# Mutating a nanobody against the pilus assembly protein PilZ

The target was PilZ from Oceanospirillum: MEQETGNNKARLKAAVVNLDKKEELYKAYMPFLHHGGLFLPTRSNFRLGQTLSLMLNLMDEPEKILVQAHVVWITPERAHGQRAAGIGVQFTEEHASLRDKIERYLSGQLDSERPTYTF

The starting binder was a nanobody of 124 residues: QVQLVESGGGLVQAGGSLRLSCAASRYVSGNYYSAWFRRAPGKEREFVAAISSSDGSTYYADSVKGRFTISRDHAKNTVSLQMNSLRPEDTAVYYCAIFGEFSASGWSEFIDYWGQGTRVTVSA

Structure prediction before any mutation:
Amino acid sequence: MEQETGNNKARLKAAVVNLDKKEELYKAYMPFLHHGGLFLPTRSNFRLGQTLSLMLNLMDEPEKILVQAHVVWITPERAHGQRAAGIGVQFTEEHASLRDKIERYLSGQLDSERPTYTF
Amino acid sequence: QVQLVESGGGLVQAGGSLRLSCAASRYVSGNYYSAWFRRAPGKEREFVAAISSSDGSTYYADSVKGRFTISRDHAKNTVSLQMNSLRPEDTAVYYCAIFGEFSASGWSEFIDYWGQGTRVTVSA
Repeated sequence: MEQETGNNKARLKAAVVNLDKKEELYKAYMPFLHHGGLFLPTRSNFRLGQTLSLMLNLMDEPEKILVQAHVVWITPERAHGQRAAGIGVQFTEEHASLRDKIERYLSGQLDSERPTYTF
Repeated sequence: QVQLVESGGGLVQAGGSLRLSCAASRYVSGNYYSAWFRRAPGKEREFVAAISSSDGSTYYADSVKGRFTISRDHAKNTVSLQMNSLRPEDTAVYYCAIFGEFSASGWSEFIDYWGQGTRVTVSA
């Protein structure tokens, strides 16, 4: 009948992302993405446009935050080792309040020259 | 290489209950979450519930809070979803999943295993 079982792994990926410390949040956050986003260090293979369902453990928030995001950035491991390999994921538009919340946690640091995973 | 097999789906009248089970073919080491997602006809998969392997914390989508309960039997490598007070809107294929955590301060292995799904139909 249906052939979806053979491709289930490629259609939706899910993860919990721990951002419970400010320095970790700072390093992962990608403020230049349209709705905001996160860099996730990983050697796993992804495709641009692939959808992820994420559960964020954000700072001292009492509950994990459920978001959807799309892969918009891939950093391969072949770099000089100065940048972690992984993916950048852009939050979908319905999560605009999440971007604002993250930026409040990072108040005063978004103009910093300290290295992140993406700069 | 982990196979997840769901069971317990079926036809039930609104207001009824079902219990879904998911068995994993191998022990999964490390910290991970066992979860249920569902896909209604013509819609994308949506999150239903999750339980942490490390401390047993549970998480629910708003649409199922108070009606569904996720539980895990570590010794038997199984996760269950007790679904009470079922509504026609709960009609979907329910998928078991295991997924891991990413740490922003280090390398993370992506763990993302999915079952084939079990159909739940809730009639009015």

The site centred on a target strand running from Lys13 to Leu19. It was flanked by target Met55, Lys64 and Leu66, and by the stretch from Leu40 to Phe46. The nanobody's third binding loop, CDR3, paired backbone to backbone with the strand and reached target Glu24 and Tyr117, while its framework covered target Leu12. Numbering is sequential along each chain and follows no antibody scheme.

All structures, and all judgements of whether binding rose, fell or held, were computed rather than measured.

## 1. Phe110Met

The Phe110Met mutant was predicted to bind the target less tightly than the starting design. In CDR3, Phe110 had rested against target Lys13, Ala15, Ser44 and Phe46, with a backbone hydrogen bond to Ser44. The mutant could not be placed reliably, but a flexible methionine plausibly filled this space less well than a broad, rigid ring.

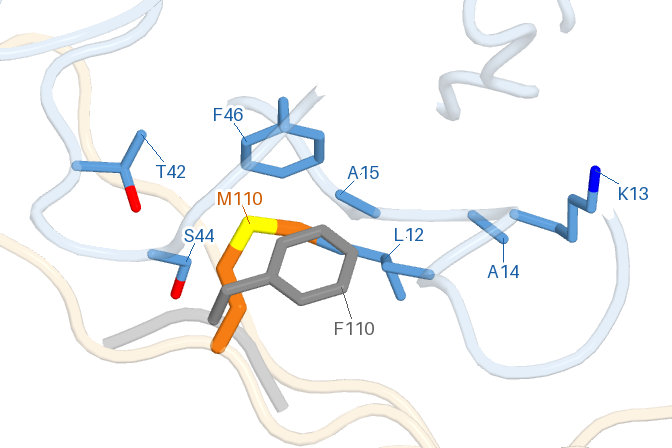
Phe110Met, with the old side chain in gray, the new one in orange, and target residues including Lys13, Ala15, Ser44 and Phe46 in blue. The close-ups each come from a single predicted structure, whose polar contacts are dashed; the text goes by what most predictions agree on, which may be fewer bonds.

## 2. Tyr33Glu

Tyr33Glu was a probable impairment to predicted binding. Tyr33, in CDR1, had lain against target Val16 and Lys64. Although glutamate can pair with lysine, no dependable bound structure emerged. Replacing a ring with a charge beside the nonpolar valine may have been costly.

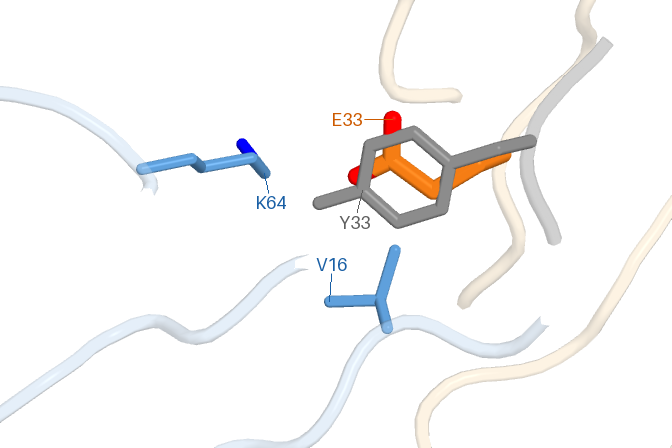
Tyr33Glu beside target Val16 and Lys64.

## 3. Phe99Val

With Phe99Val introduced, the computed verdict for binding was essentially no change. Phe99 in CDR3 had touched target Ala14, Ala15, Val16 and Met55, whereas valine reached only Ala14. Binder Phe110 traded target Lys13 for Thr42, and binder Asp112 lost its hydrogen bond to the backbone of target Ala14. The ring's wider reach appeared dispensable, but the mutation was not kept.

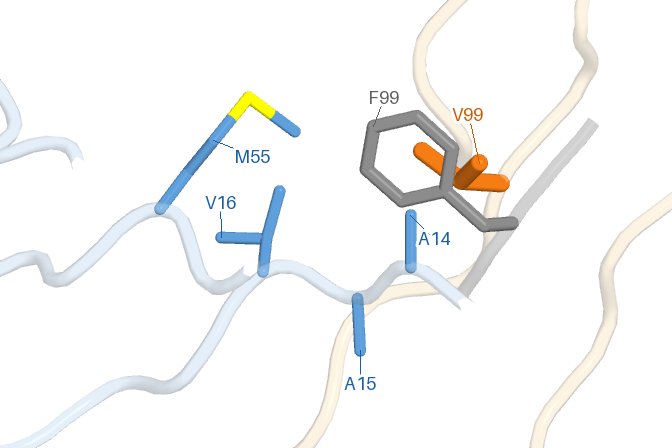
Phe99Val with target Ala14, Ala15, Val16 and Met55.

## 4. Tyr33Asp

The binder was modified through Tyr33Asp, and its predicted affinity fell. The ring's contacts with target Val16 and Lys64 gave way to an uncertain binding arrangement. Aspartate is charged like glutamate and shorter still, so it probably made a similarly poor cover for the valine.

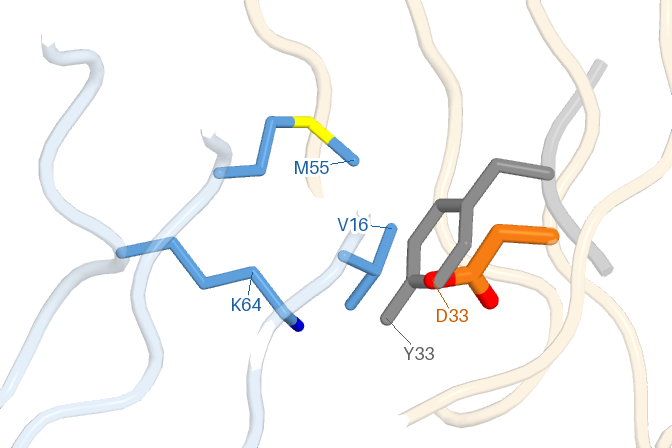
Tyr33Asp near target Val16, Met55 and Lys64.

## 5. Tyr33Phe

When the binder underwent Tyr33Phe, its complex was expected to form less readily. Phenylalanine retained the ring that had met target Val16 and Lys64, yet the mutant had no well-defined placement. This suggested that the hydroxyl mattered too, although tyrosine's contacts did not show why.

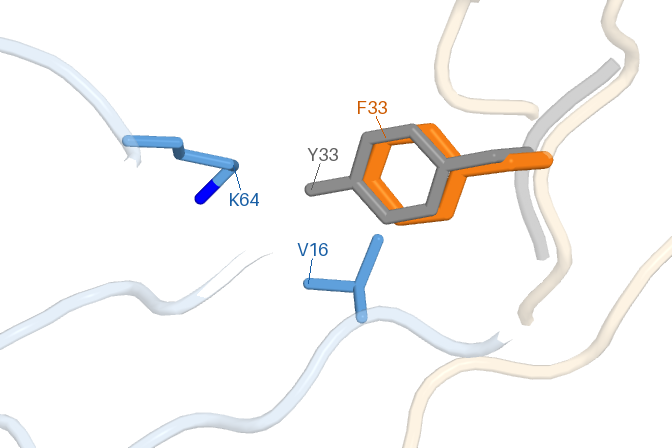
Tyr33Phe next to target Val16 and Lys64.

## 6. Gly100Ser

In the predictions, the Gly100Ser mutant seemed to bind less strongly than the best design so far, still the starting one. Gly100 in CDR3 had shared a backbone hydrogen bond with target Val16; the mutant's contacts remained uncertain. Glycine allows backbone angles and close approaches that other residues resist, and the loop may have needed that freedom.

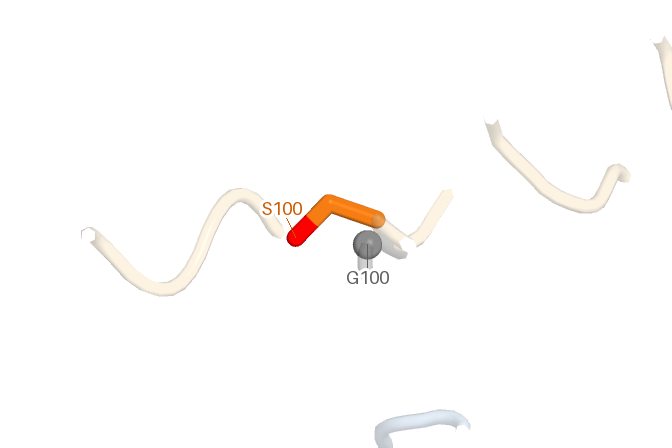
Gly100Ser, with no target residue close enough to be drawn.

## 7. Phe102Ile

The complex with the Phe102Ile mutant was predicted to be far tighter than with the best design so far. Phe102 in CDR3 had contacted target Ala15, Val17, Leu40, Pro41 and Thr42. Isoleucine kept only Ala15 and Val17 of these, while preserving the backbone bonds to target Val16 and Asn18.

Binder Phe110 now reached target Leu40 and Thr42 and left Lys13, and binder Tyr33 replaced binder Phe47 against target Met55. Isoleucine favors an extended backbone, and its smaller size may have let Phe110 settle closer. The mutation was carried forward.

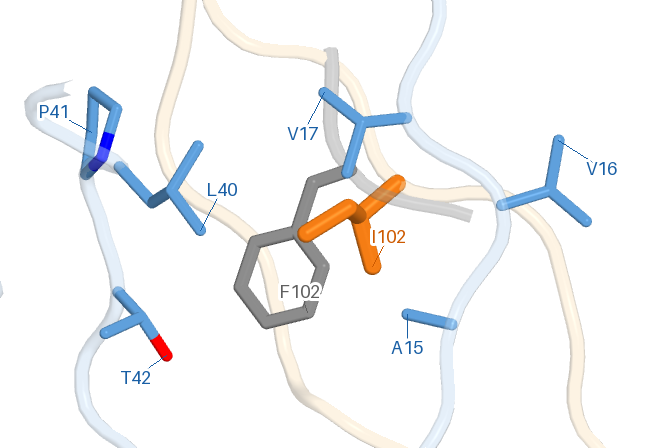
Phe102Ile among target Ala15, Val16, Val17, Leu40, Pro41 and Thr42.

## 8. Gly100Thr

Gly100Thr, made on the Ile102 design, was modelled as a probable impairment. The backbone bond to target Val16 survived, so the contacts did not explain the decline. As with serine, an added side chain may have strained the loop.

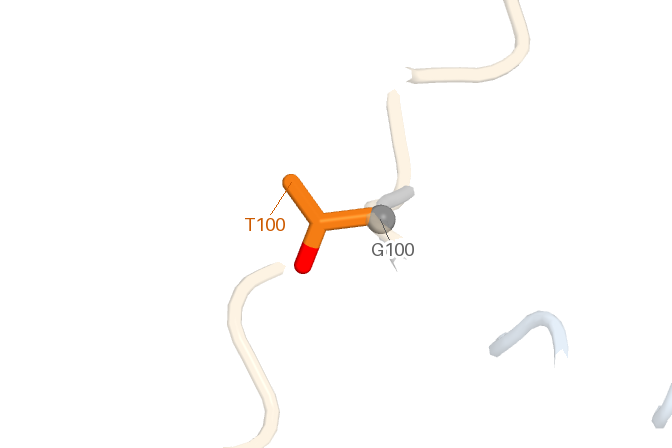
Gly100Thr, with no target residue near enough to appear.

## 9. Ser105Thr and Asp112Pro

With Ser105Thr and Asp112Pro introduced into CDR3, the predicted verdict was severe impairment. Ser105 had hydrogen-bonded to target Glu24 and, through its backbone, Tyr117. Asp112 had formed salt bridges with target Arg11 and Lys13 and a hydrogen bond to the Ala14 backbone.

No trustworthy arrangement was found for the mutant. Proline removes the charge and restricts the backbone, making it a plausible cause, but the two effects could not be separated.

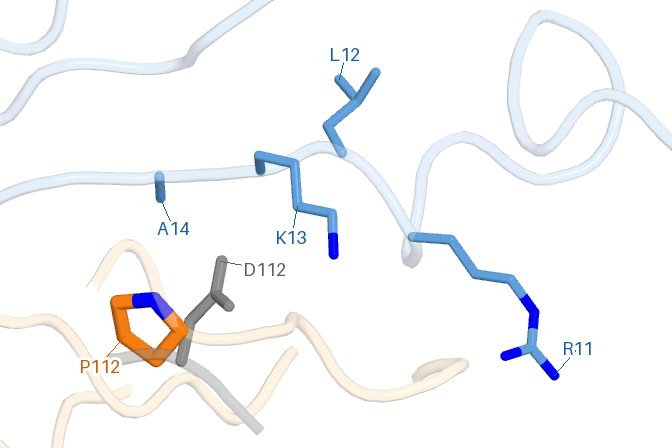
Asp112Pro beside target Arg11, Leu12, Lys13 and Ala14.

## 10. Glu101Met

Glu101Met modified CDR3, and the binder's computed affinity fell steeply. Glu101 had leaned on target Val16 and Asn18 and hydrogen-bonded to the latter. The mutant's position on the target was unresolved. Methionine has similar reach but accepts hydrogen bonds poorly, so losing the polar link was a likely cost.

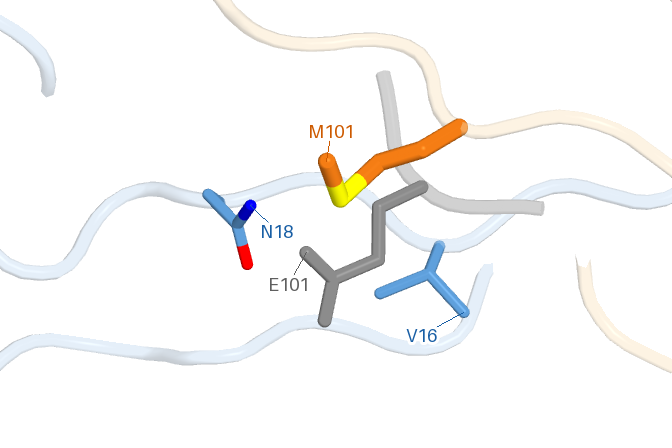
Glu101Met with target Val16 and Asn18.

## 11. Trp107Tyr and Ser108Val

After the binder underwent Trp107Tyr and Ser108Val in CDR3, its complex was expected to form much less readily. Trp107 had touched target Thr42, Arg43 and Ala85; tyrosine exchanged Ala85 for Pro41. Val108 kept serine's backbone bonds to target Pro41 and Thr42, lost the one to Arg43, and met Leu40.

The whole binder shifted. Its Phe110 gained target Lys13 and Ala14, but its Gly100 and Ile102 lost their backbone bonds to target Val16, and its Glu101 no longer bonded to target Asn18. Disrupted strand pairing probably explained the drop, though neither mutation could be blamed alone.

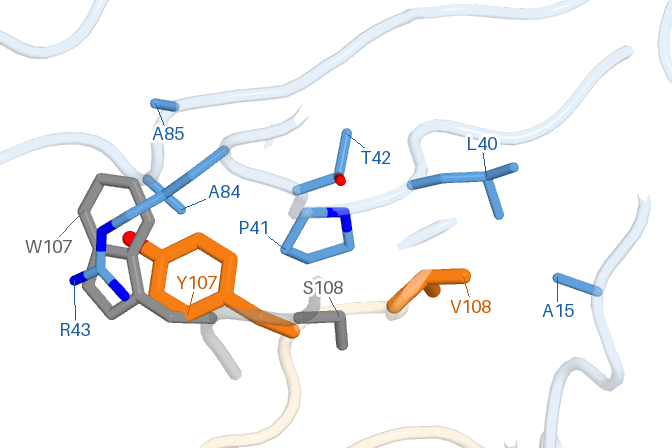
Trp107Tyr and Ser108Val near target residues including Leu40, Pro41, Thr42, Arg43 and Ala85.

## 12. Gly100Val and Ser105Glu

As modelled, the mutant carrying Gly100Val and Ser105Glu seemed to bind far less strongly than the best design so far. Gly100 had bonded to target Val16, and Ser105 to target Glu24 and Tyr117; the new contacts could not be assigned reliably. Valine may have strained the glycine position, and glutamate may have repelled target Glu24, but their shares were unknown.

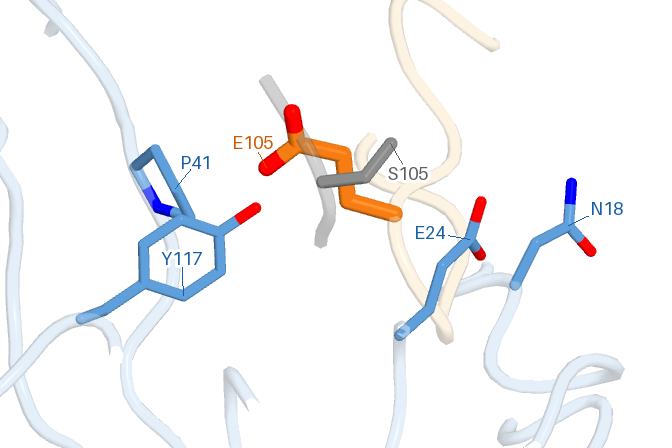
Ser105Glu, laid onto the earlier design's pose, with target Asn18, Glu24, Pro41 and Tyr117.

## 13. Glu101Tyr

The complex with the Glu101Tyr mutant was predicted to hold together far less tightly. Tyrosine still touched target Val16 but lost glutamate's packing and hydrogen bond with Asn18. Binder Ser105 also lost its bond to target Glu24. Together with the methionine result, this pointed to a need for a compact polar partner for target Asn18.

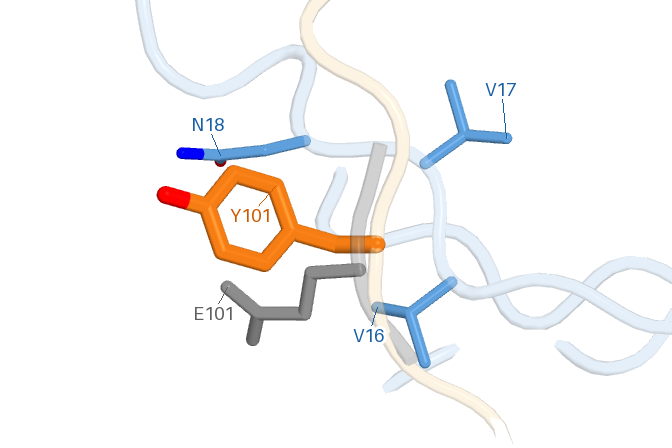
Glu101Tyr alongside target Val16, Val17 and Asn18.

## 14. Gly106Asp

Gly106Asp was a probable wash for predicted binding. Gly106 in CDR3 had only grazed target Pro41 and Tyr117, and aspartate merely brushed Pro41. Binder Ser105 lost its backbone bond to target Tyr117 without evident cost. This peripheral position apparently had room for a charge, but glycine was retained.

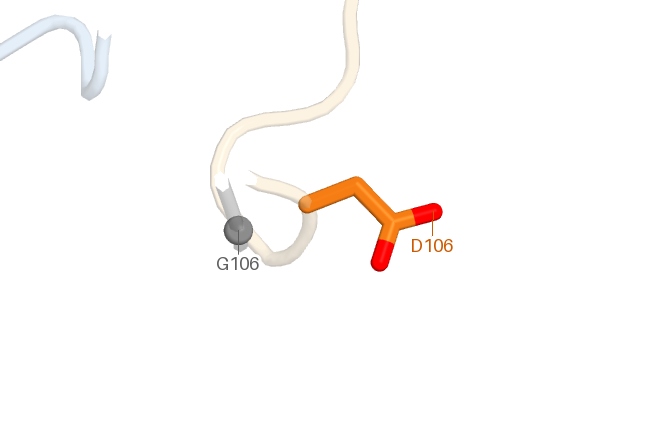
Gly106Asp, with no target residue within drawing distance.

## 15. Ala104Leu

With Ala104Leu introduced, the computed verdict for binding was improvement. In CDR3, Ala104 had packed against target Leu19 alone, whereas leucine also reached Val17, Leu40 and Pro41 and kept the backbone bond to Tyr117.

Binder Ile102 lost its backbone bond to target Asn18, and binder Ser105 let go of target Glu24. Covering more nonpolar surface presumably outweighed these losses. Leu104 joined Ile102 in the best design so far.

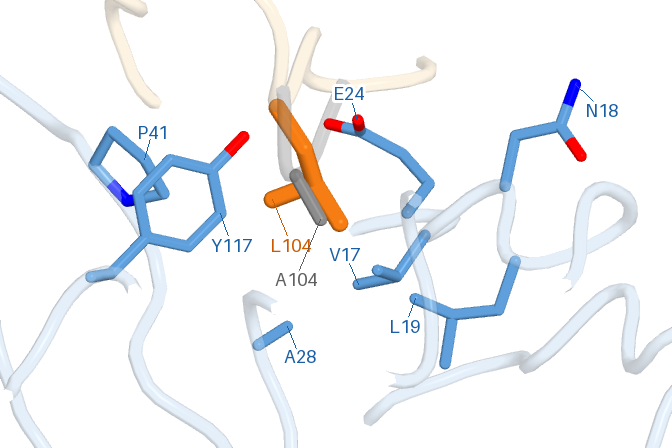
Ala104Leu amid target residues including Val17, Leu19, Glu24, Pro41 and Tyr117.

## 16. Ile102Leu and Trp107Gly

The binder was modified through Ile102Leu and Trp107Gly, and its predicted affinity rose. Leu102 kept the backbone bond to target Val16 and the Leu40 contact that isoleucine by then made, but left Val17. Trp107 had lain against target Arg43 and Ala85; glycine instead bonded to Arg43 through its backbone.

In the binder's framework, Glu44 gained a hydrogen bond to target His70, and Trp114 one to the target Leu12 backbone. Binder Phe110 added target Ala14, while binder Glu101 lost packing against target Asn18, and binder Leu104 against target Leu19 and Leu40. A less bulky loop may have let the nanobody reseat, but neither mutation was tested alone. Both were kept.

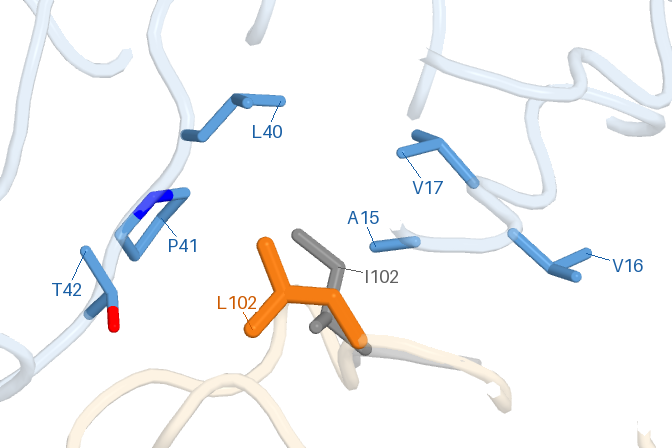
Ile102Leu with target Ala15, Val16, Val17, Leu40, Pro41 and Thr42.

## The overall best design and what PilZ wants

The best design carried Phe102Leu, Ala104Leu and Trp107Gly and was predicted to bind far better than the start, with a confidently modelled interface.

Its sequence was: QVQLVESGGGLVQAGGSLRLSCAASRYVSGNYYSAWFRRAPGKEREFVAAISSSDGSTYYADSVKGRFTISRDHAKNTVSLQMNSLRPEDTAVYYCAIFGELSLSGGSEFIDYWGQGTRVTVSA

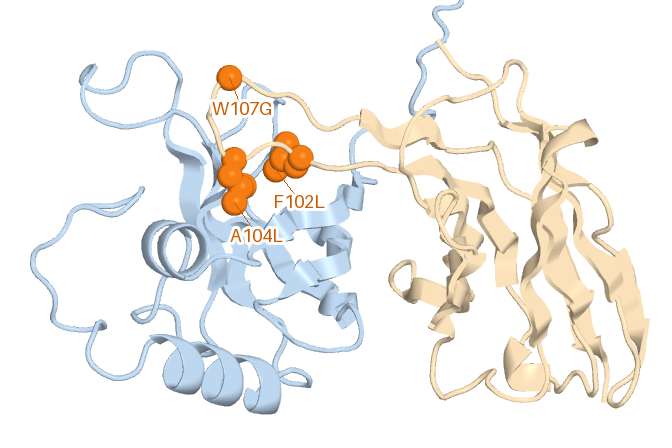
The whole final complex, with the target in pale blue, the binder in pale orange and side chains that differ from the start as orange spheres.

The predictions favored a CDR3 paired with the target strand at Val16 through the backbones of binder positions 100 and 102. They preferred glycine at 100, glutamate at 101 to bond with target Asn18, an aliphatic side chain at 102, and leucine at 104 near target Val17. Glycine at 107 was favored in combination with Leu102.

Around this core, they favored binder Tyr33 against target Val16, Met55 and Lys64, and binder Phe110 between the strand and target Phe46. Binder Asp112 supplied a negative charge for target Lys13, though it was never changed alone. The binder tolerated valine at 99 and aspartate at 106 without gain.

The predictions argued against acids or phenylalanine at binder position 33, a side chain at 100, methionine or tyrosine at 101, and methionine at 110. They also disfavored Ser105Thr with Asp112Pro, Gly100Val with Ser105Glu, and Trp107Tyr with Ser108Val, the pair that cost the loop its backbone pairing with target Val16.